# Editing a minibinder against a Chloroflexota ester cyclase

Target, an ester cyclase from a Chloroflexota bacterium: MISKEAMHRVILEHVQAENDNARERVLATYSRHSPVFDDVPSGARYTGGDEIVNNYRHLWDGFPALKREITRWTFGDDSVVIELTLSGKHVGMNRGVPASGRQLELRVIAHFQFDDEGRIQQETAYYDALTFTRQLGIARDTAPTARH

Starting minibinder, 85 residues: MEKVISPKDLKKELKEKEAVLLAKLPSGRVVEINPEAFADSVFEFVVTDKDVSIGPAGDKSKDEGSFELKLLQQFLKEFLSALKN

Backbone model:
């Protein structure tokens, strides 16, 4: 059974590697056996190291200075939930969305499940997709709303 | 009748007709969609009398288009746009 201290250390390295745009270090925190990244709001599920790394490539193409700041920790027996802020300027192509020059600032909850070797078996991300689309200029509210 | 149109040309047509592209989110909320947020090289729109949908552009790179399109189609799957203002 992985300790809370060991899970904390792995997640800190995982997030630091992401902030360093260090794809090999990020991948090293994932399980060697069919790791998963599940992006719930987009409906995208990446299985295996190659798909996960390719997703990071797309993300960093659009947001080369993307940063994550962990704001809260919740530990289970073999899982961790973190709350974080994800911030960065949209200065490149991101998933068919041309650079907008807009600032992304998004609150994210990420759930991490560990394998028996102490690596991340699955990361599941939750965030408000509408906030994301509004910040990048993809969508805007249809006015008027009576509650405004 | 179906009309295949690029994001850039759709934006131009909407402006000329003083119309907007709308989408319904899974929550039931209606938002206005900016066609210029979709690269012409990756996406095209299909406009009918009833709705609008988004699909792959015919000339997009297979490496850049197919995976991103699949992701966006899942996100926009609940977006059944009505072209009215």
């Amino acid at each position: 059974m992985i300790s809370k201290e060991a899970m904390h250390r792995v997640i800190l390295e995982h997030v630091q590697a992401e902030n360093d745009n260090a794809r090999e270090r990020v991948l090293a925190t994932y399980s060697r056996h069919s790791p998963v990244f599940d992006d719930v709001p987009s409906g995208a599920r990446y299985t295996g190291g190659d798909e996960i790394v390719n997703n990071y490539r797309h993300l960093w193409d659009g947001f080369p200075a993307l940063k994550r700041e962990i704001t809260r920790w919740t530990f289970g027996d073999d899982s961790v939930v973190i709350e974080l802020t994800l911030s960065g300027k949209h200065v490149g192509m991101n998933r068919g969305v041309p650079a907008s020059g807009r600032q992304l600032e998004l609150r994210v909850i990420a759930h991490f499940q560990f394998d028996d070797e102490g690596r991340i078996q699955q990361e599941t991300a939750y965030y408000d997709a509408l906030t994301f689309t509004r910040q990048l200029g993809i969508a805007r509210d249809t006015a008027p709303t009576a509650r405004h | 009748m179906e009309k295949v149109i690029s994001p850039k040309d759709l934006k131009k047509e909407l402006k000329e007709k003083e119309a907007v592209l709308l989408a319904k989110l899974p929550s039931g909320r209606v938002v206005e969609i900016n066609p210029e947020a979709f690269a012409d090289s990756v996406f095209e729109f299909v406009v009918t009398d009833k709705d609008v949908s988004i699909g792959p552009a015919g000339d997009k790179s297979k490496d850049e288009g197919s995976f991103e399109l699949k992701l966006l189609q899942q996100f926009l799957k609940e977006f059944l746009s009505a072209l009215k203002n």

The site centred on two target loops, Met93–Pro98 and Gly137–Thr142, and the helix carrying Ala129–Arg134. The binder met it with a strand (Arg29–Ile33), the following loop and its second helix. All structures and binding effects here were computed, not measured.

Each variant was built on and compared with the template, the best design so far. Residues belong to the binder unless marked as the target's.

## Tyr37, Leu43 and Tyr74

Tyrosine in place of Ala37, leucine in place of Phe43 and tyrosine in place of Gln74 gave a far poorer predicted binder. The original residues had rested against target Ile138, Gly96 and Gly43, respectively. Bulky tyrosines may have crowded these spots, but no reliable pose emerged to show it.

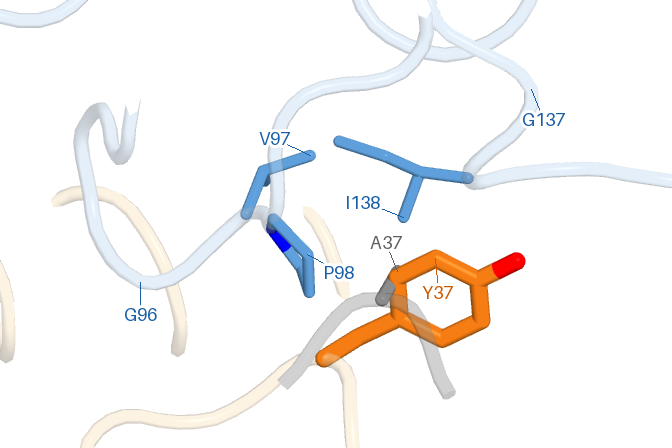
Tyrosine (orange) in place of Ala37 (gray), with target Pro98 and Ile138 (blue). Throughout, dashed lines are the polar contacts of just the one model drawn; some don't hold up in repeat predictions, and the text doesn't count them.

## Met29, Ile31 and Lys32

With methionine in place of Arg29, isoleucine in place of Val31 and lysine in place of Glu32, the variant was predicted to bind far worse. Its placement was uncertain. Val31 had touched target Ala139, while Arg29 and Glu32 had formed salt bridges with target Asp141 and Arg140. Removing one charge and reversing the other probably contributed.

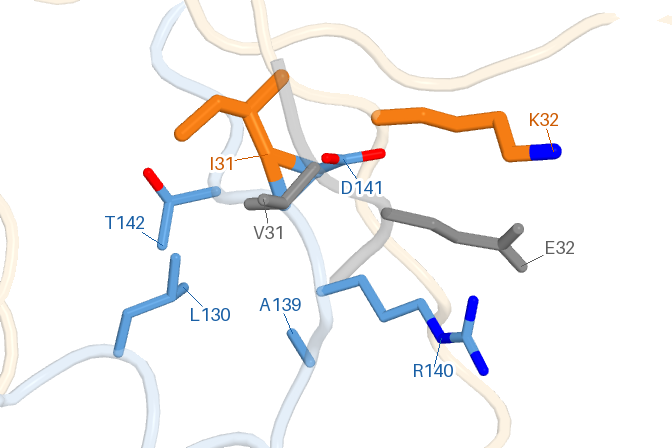
Lysine in place of Glu32 and isoleucine in place of Val31, near target Ala139 and Arg140.

## Gln36, Gly71 and Ile75

The calculation strongly disfavored glutamine in place of Glu36, glycine in place of Leu71 and isoleucine in place of Phe75. Glu36 and Leu71 had only grazed the target, whereas Phe75 had covered target Ala129 and Thr133. Glycine may have loosened the helix, though no dependable complex was available to inspect.

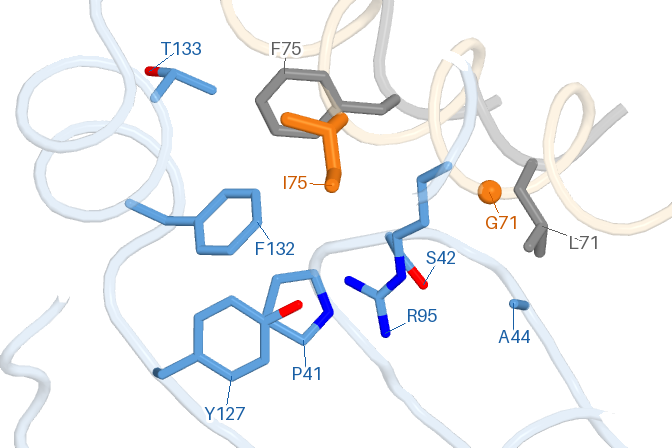
Isoleucine in place of Phe75 and glycine in place of Leu71, near target Ser42 and Thr133.

## Tyr38, His43 and Phe71

Tyrosine in place of Phe38, histidine in place of Phe43 and phenylalanine in place of Leu71 came out far behind in the prediction, without a settled pose. More polar rings perhaps suited target Ile138 and Gly96 poorly, or the larger residue 71 lacked room beside target Ser42.

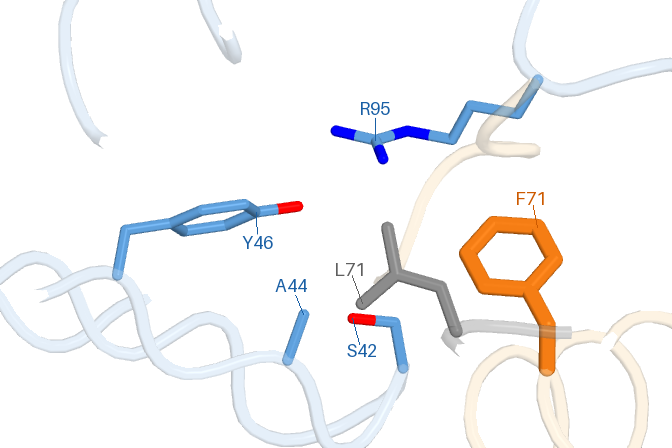
Phenylalanine in place of Leu71, overlaid on the template's pose, near target Ser42 and Tyr46.

## Thr25, Met33 and Pro68

Threonine in place of Leu25, methionine in place of Ile33 and proline in place of Glu68 left predicted binding about level, and the template stayed. Residue 25 largely withdrew from target Leu130, while residue 33 kept target Ala139 and added Ile138, possibly an even trade. Proline, though usually awkward in helices, still lay against target Arg95.

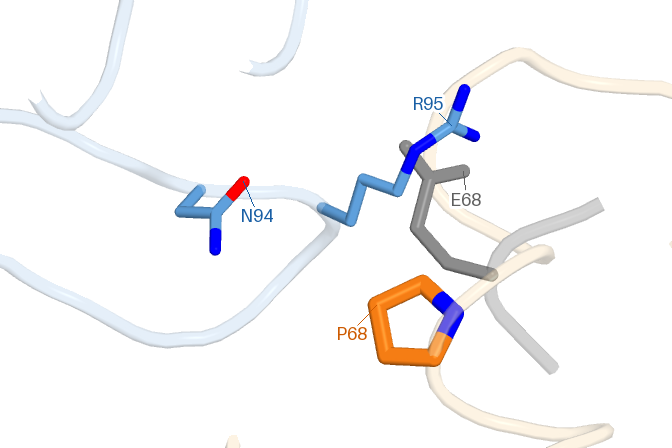
Proline in place of Glu68, with the template overlaid on the new pose, beside target Asn94 and Arg95.

## Phe36, Val67 and Met75

A variant with phenylalanine in place of Glu36, valine in place of Phe67 and methionine in place of Phe75 was expected to be a much weaker binder. It could not be placed reliably. Of the original residues, only Phe75 had made substantial contact, with the target helix, but the cause remained unclear.

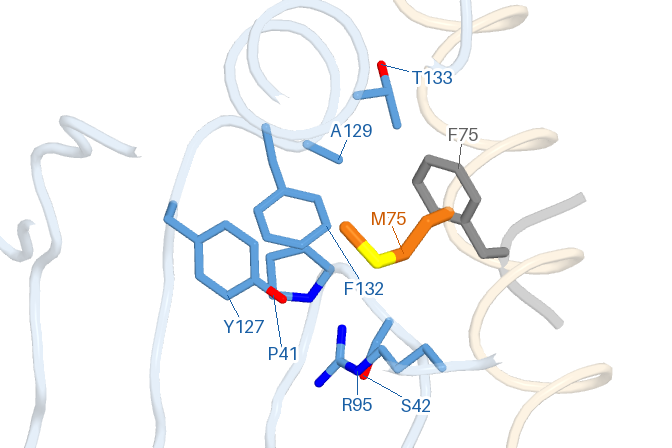
Methionine in place of Phe75, near target Ala129, Phe132 and Thr133.

## Phe25, Asp36 and Asp64

Phenylalanine in place of Leu25, with aspartate in place of both Glu36 and Glu64, made a poorer predicted binder. Leu25 had touched target Leu130, and Glu64 had paired with target Arg57. The shorter acid may have fallen short of that arginine, although the pose was too uncertain to tell.

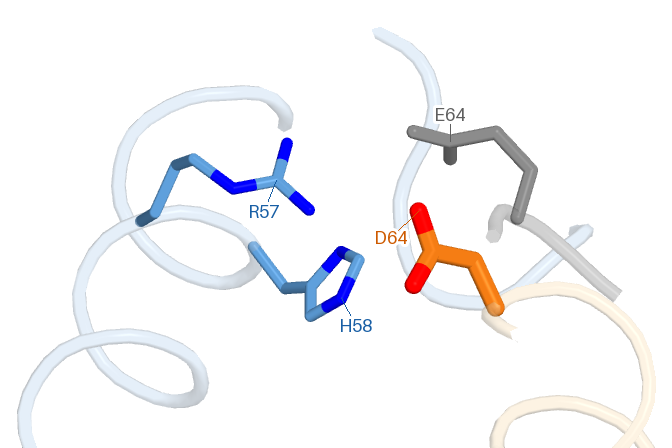
Aspartate in place of Glu64, overlaid on the template's pose, near target Arg57 and His58.

## Phe31, Lys44 and Tyr68

Phenylalanine in place of Val31, lysine in place of Glu44 and tyrosine in place of Glu68 came out far ahead in the prediction. This variant became the template.

Where valine had met target Ala139, Phe31 spread across target Leu130, Arg134, Arg140 and Asp141. Glu68 had leaned only on target Arg95; Tyr68 kept that contact, reached target Val97, Phe132 and Ile138, and hydrogen-bonded to target Asn94. Both rings plausibly buried surface that had been left open, though neither was tested alone. Residue 44 had no steady contact before or after. Elsewhere, Glu64 settled against target Arg95 and Phe67 against target Phe132, while Leu25 left target Leu130.

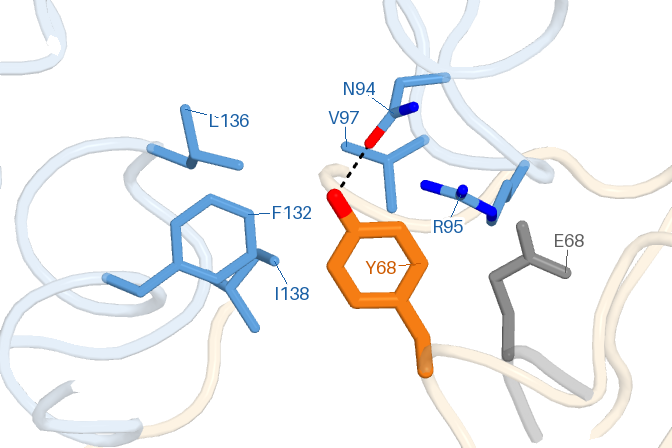
Tyrosine in place of Glu68, with the earlier binder overlaid on the new pose, among target Asn94, Val97 and Phe132.

## Thr30, Asp34 and Ser42

Threonine in place of Val30, aspartate in place of Asn34 and serine in place of Val42 were together heavily disfavored by the calculation, which found no trustworthy pose. Val30 had brushed target Thr142, and Asn34 had bonded to target Ile138 through the backbone. Val42 had sat on target Gly96, a contact that small, polar serine might not sustain.

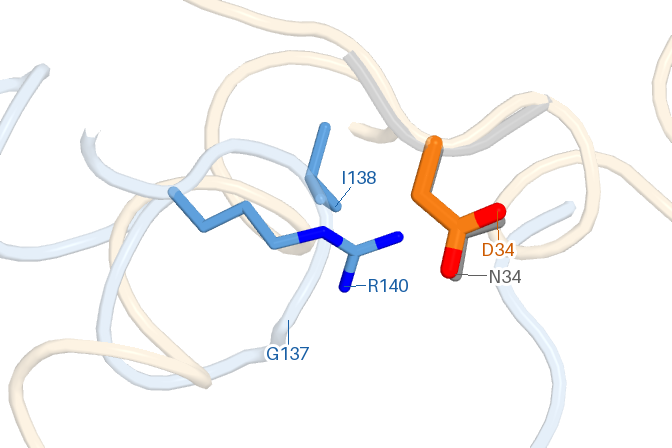
Aspartate in place of Asn34, overlaid on the template's pose, near target Ile138 and Arg140.

## Ser42 and Asn74

With serine in place of Val42 and asparagine in place of Gln74, the design was predicted to bind much worse. Both side chains shrank, potentially drawing residue 42 away from target Gly96 and residue 74 from target Pro41 and Ser42. The new contacts could not be established.

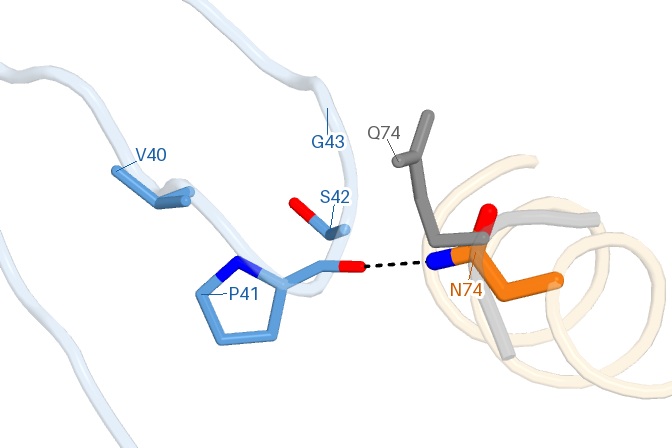
Asparagine in place of Gln74, beside target Pro41 and Ser42.

## Lys42 and Leu75

Lysine in place of Val42 and leucine in place of Phe75 produced a much poorer predicted binder, with no clear docking position. A charge may have been unwelcome against target Gly96, or the ring's contacts with target Ala129, Leu130 and Thr133 may have been missed.

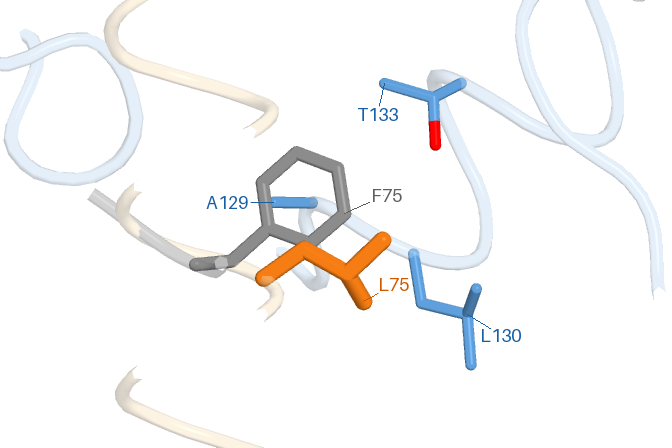
Leucine in place of Phe75, near target Ala129, Leu130 and Thr133.

## Phe10 and Leu75

Phenylalanine in place of Leu10 and leucine in place of Phe75 were favored by the calculation, and both entered the template. Leu75 kept target Ala129 and Leu130 but released Thr133. Gln74 exchanged packing on target Pro41 for hydrogen bonds to the target backbone at Val40 and Pro41. Leu71 also left that proline, and Arg29 lost its salt bridge.

Residue 10 made no steady contact in either form, so any effect was presumably indirect. Since leucine was acceptable here, Lys42 became the likelier cause of the previous loss.

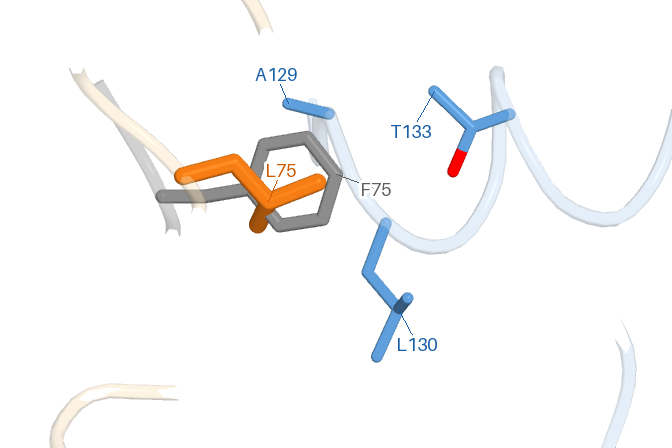
Leucine in place of Phe75, facing target Ala129, Leu130 and Thr133.

## Gly23, Glu63 and Asn74

With glycine in place of Ala23, glutamate in place of Asp63 and asparagine in place of Gln74, the variant was expected to be a stronger binder and became the template. Residue 23 stayed clear of the interface, and Glu63 skimmed target Asn54 and His58 as well as Arg95. Asn74 retained only the hydrogen bond to target Pro41, which Leu71 touched again. The shorter amide may have let the helix settle, but the contacts explained little.

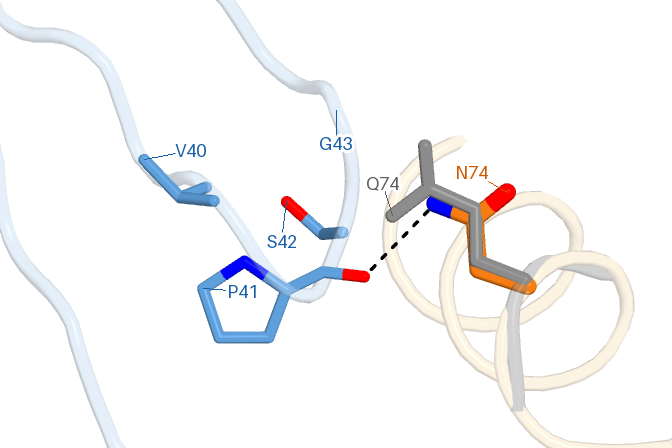
Asparagine in place of Gln74, beside target Val40 and Pro41.

## Thr30, Ala61 and Ile64

Threonine in place of Val30, alanine in place of Ser61 and isoleucine in place of Glu64 made little difference to the prediction and were not kept. Residue 30 still grazed target Thr142, and residue 61 remained without a partner. Isoleucine lay against target Arg95 as glutamate had, suggesting that this contact needed no charge.

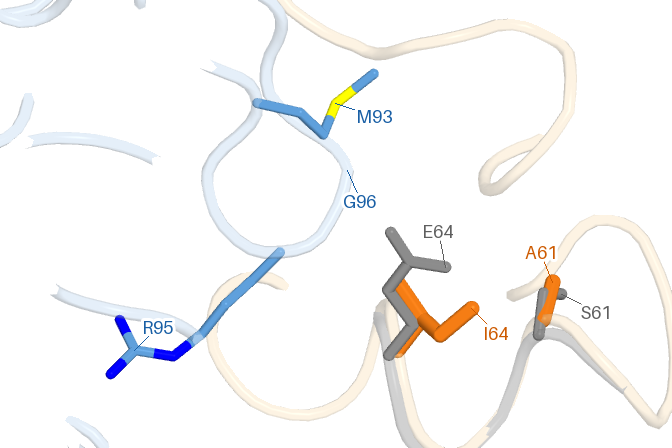
Isoleucine in place of Glu64 and alanine in place of Ser61, near target Met93 and Arg95.

## Asp34 and Ser42

Aspartate in place of Asn34 and serine in place of Val42 fell far behind in the prediction. Asp34 kept the backbone bond to target Ile138 and gained a salt bridge with target Arg140, although Lys11 now approached that like charge. Ser42 scarcely reached target Gly96, and Glu64 left target Arg95. The new ion pair apparently could not offset a looser hold on that loop.

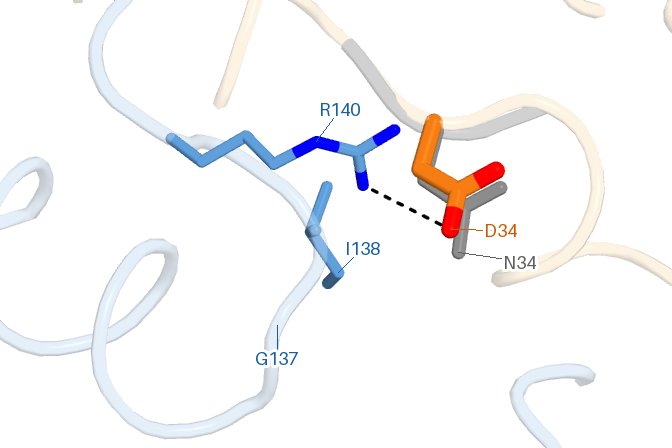
Aspartate in place of Asn34, beside target Ile138 and Arg140.

## Ser42 and Ser78

With serine in place of both Val42 and Glu78, the variant was predicted to bind far worse, and its pose was unresolved. Glu78 had made no lasting contact, which again pointed to lost packing on target Gly96, although residue 42 was never edited alone.

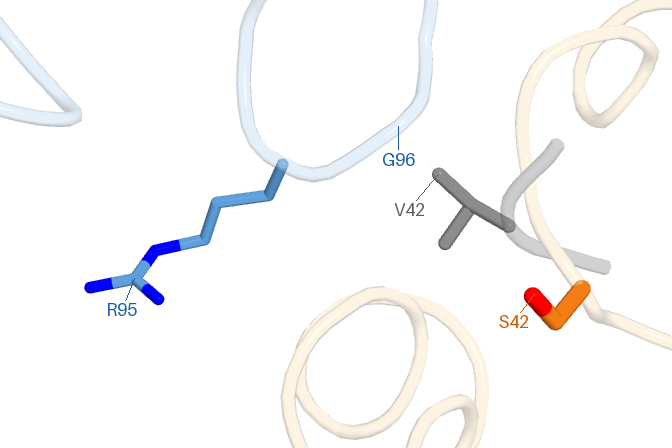
Serine in place of Val42, near target Arg95 and Gly96.

## The final design and what the target wants

The best design, a far better predicted binder than the start, carried Phe10, Gly23, Phe31, Lys44, Glu63, Tyr68, Asn74 and Leu75. Its interface was modelled with confidence.

Final sequence: MEKVISPKDFKKELKEKEAVLLGKLPSGRVFEINPEAFADSVFKFVVTDKDVSIGPAGDKSKEEGSFYLKLLQNLLKEFLSALKN

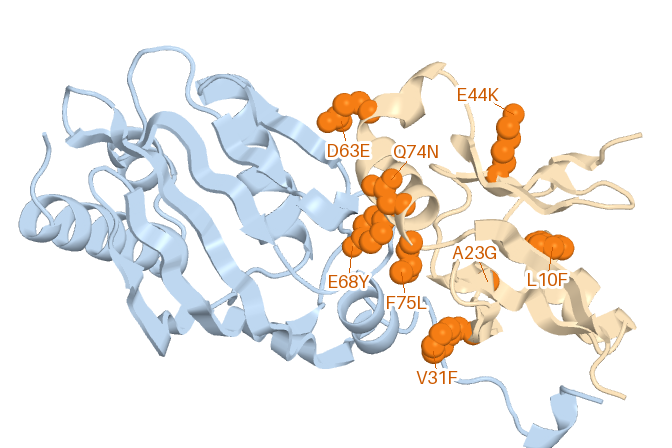
The final complex, with the target pale blue, the binder pale orange and changed side chains as orange spheres.

The predictions favored aromatic rings at binder positions 31 and 68, introduced together: phenylalanine over target Leu130 and Arg134, and tyrosine between the target loops. Along the helix, the preferred design had nonpolar residues at 67, 71 and 75, with leucine sufficient at 75, and an amide at 74 bonding to target Pro41. Backbone hydrogen bonds from Glu32, Asn34 and Ala39 held both target loops, supported by Glu32's salt bridge and nonpolar residues at 37, 38, 42 and 43.

The clearest thing to avoid was serine or lysine in place of Val42, since every variant carrying either was strongly disfavored. Reversing the charge at 32, enlarging Ala37 and replacing Phe38, Phe43 or Leu71 also appeared only in disfavored combinations, though their separate effects remained unknown.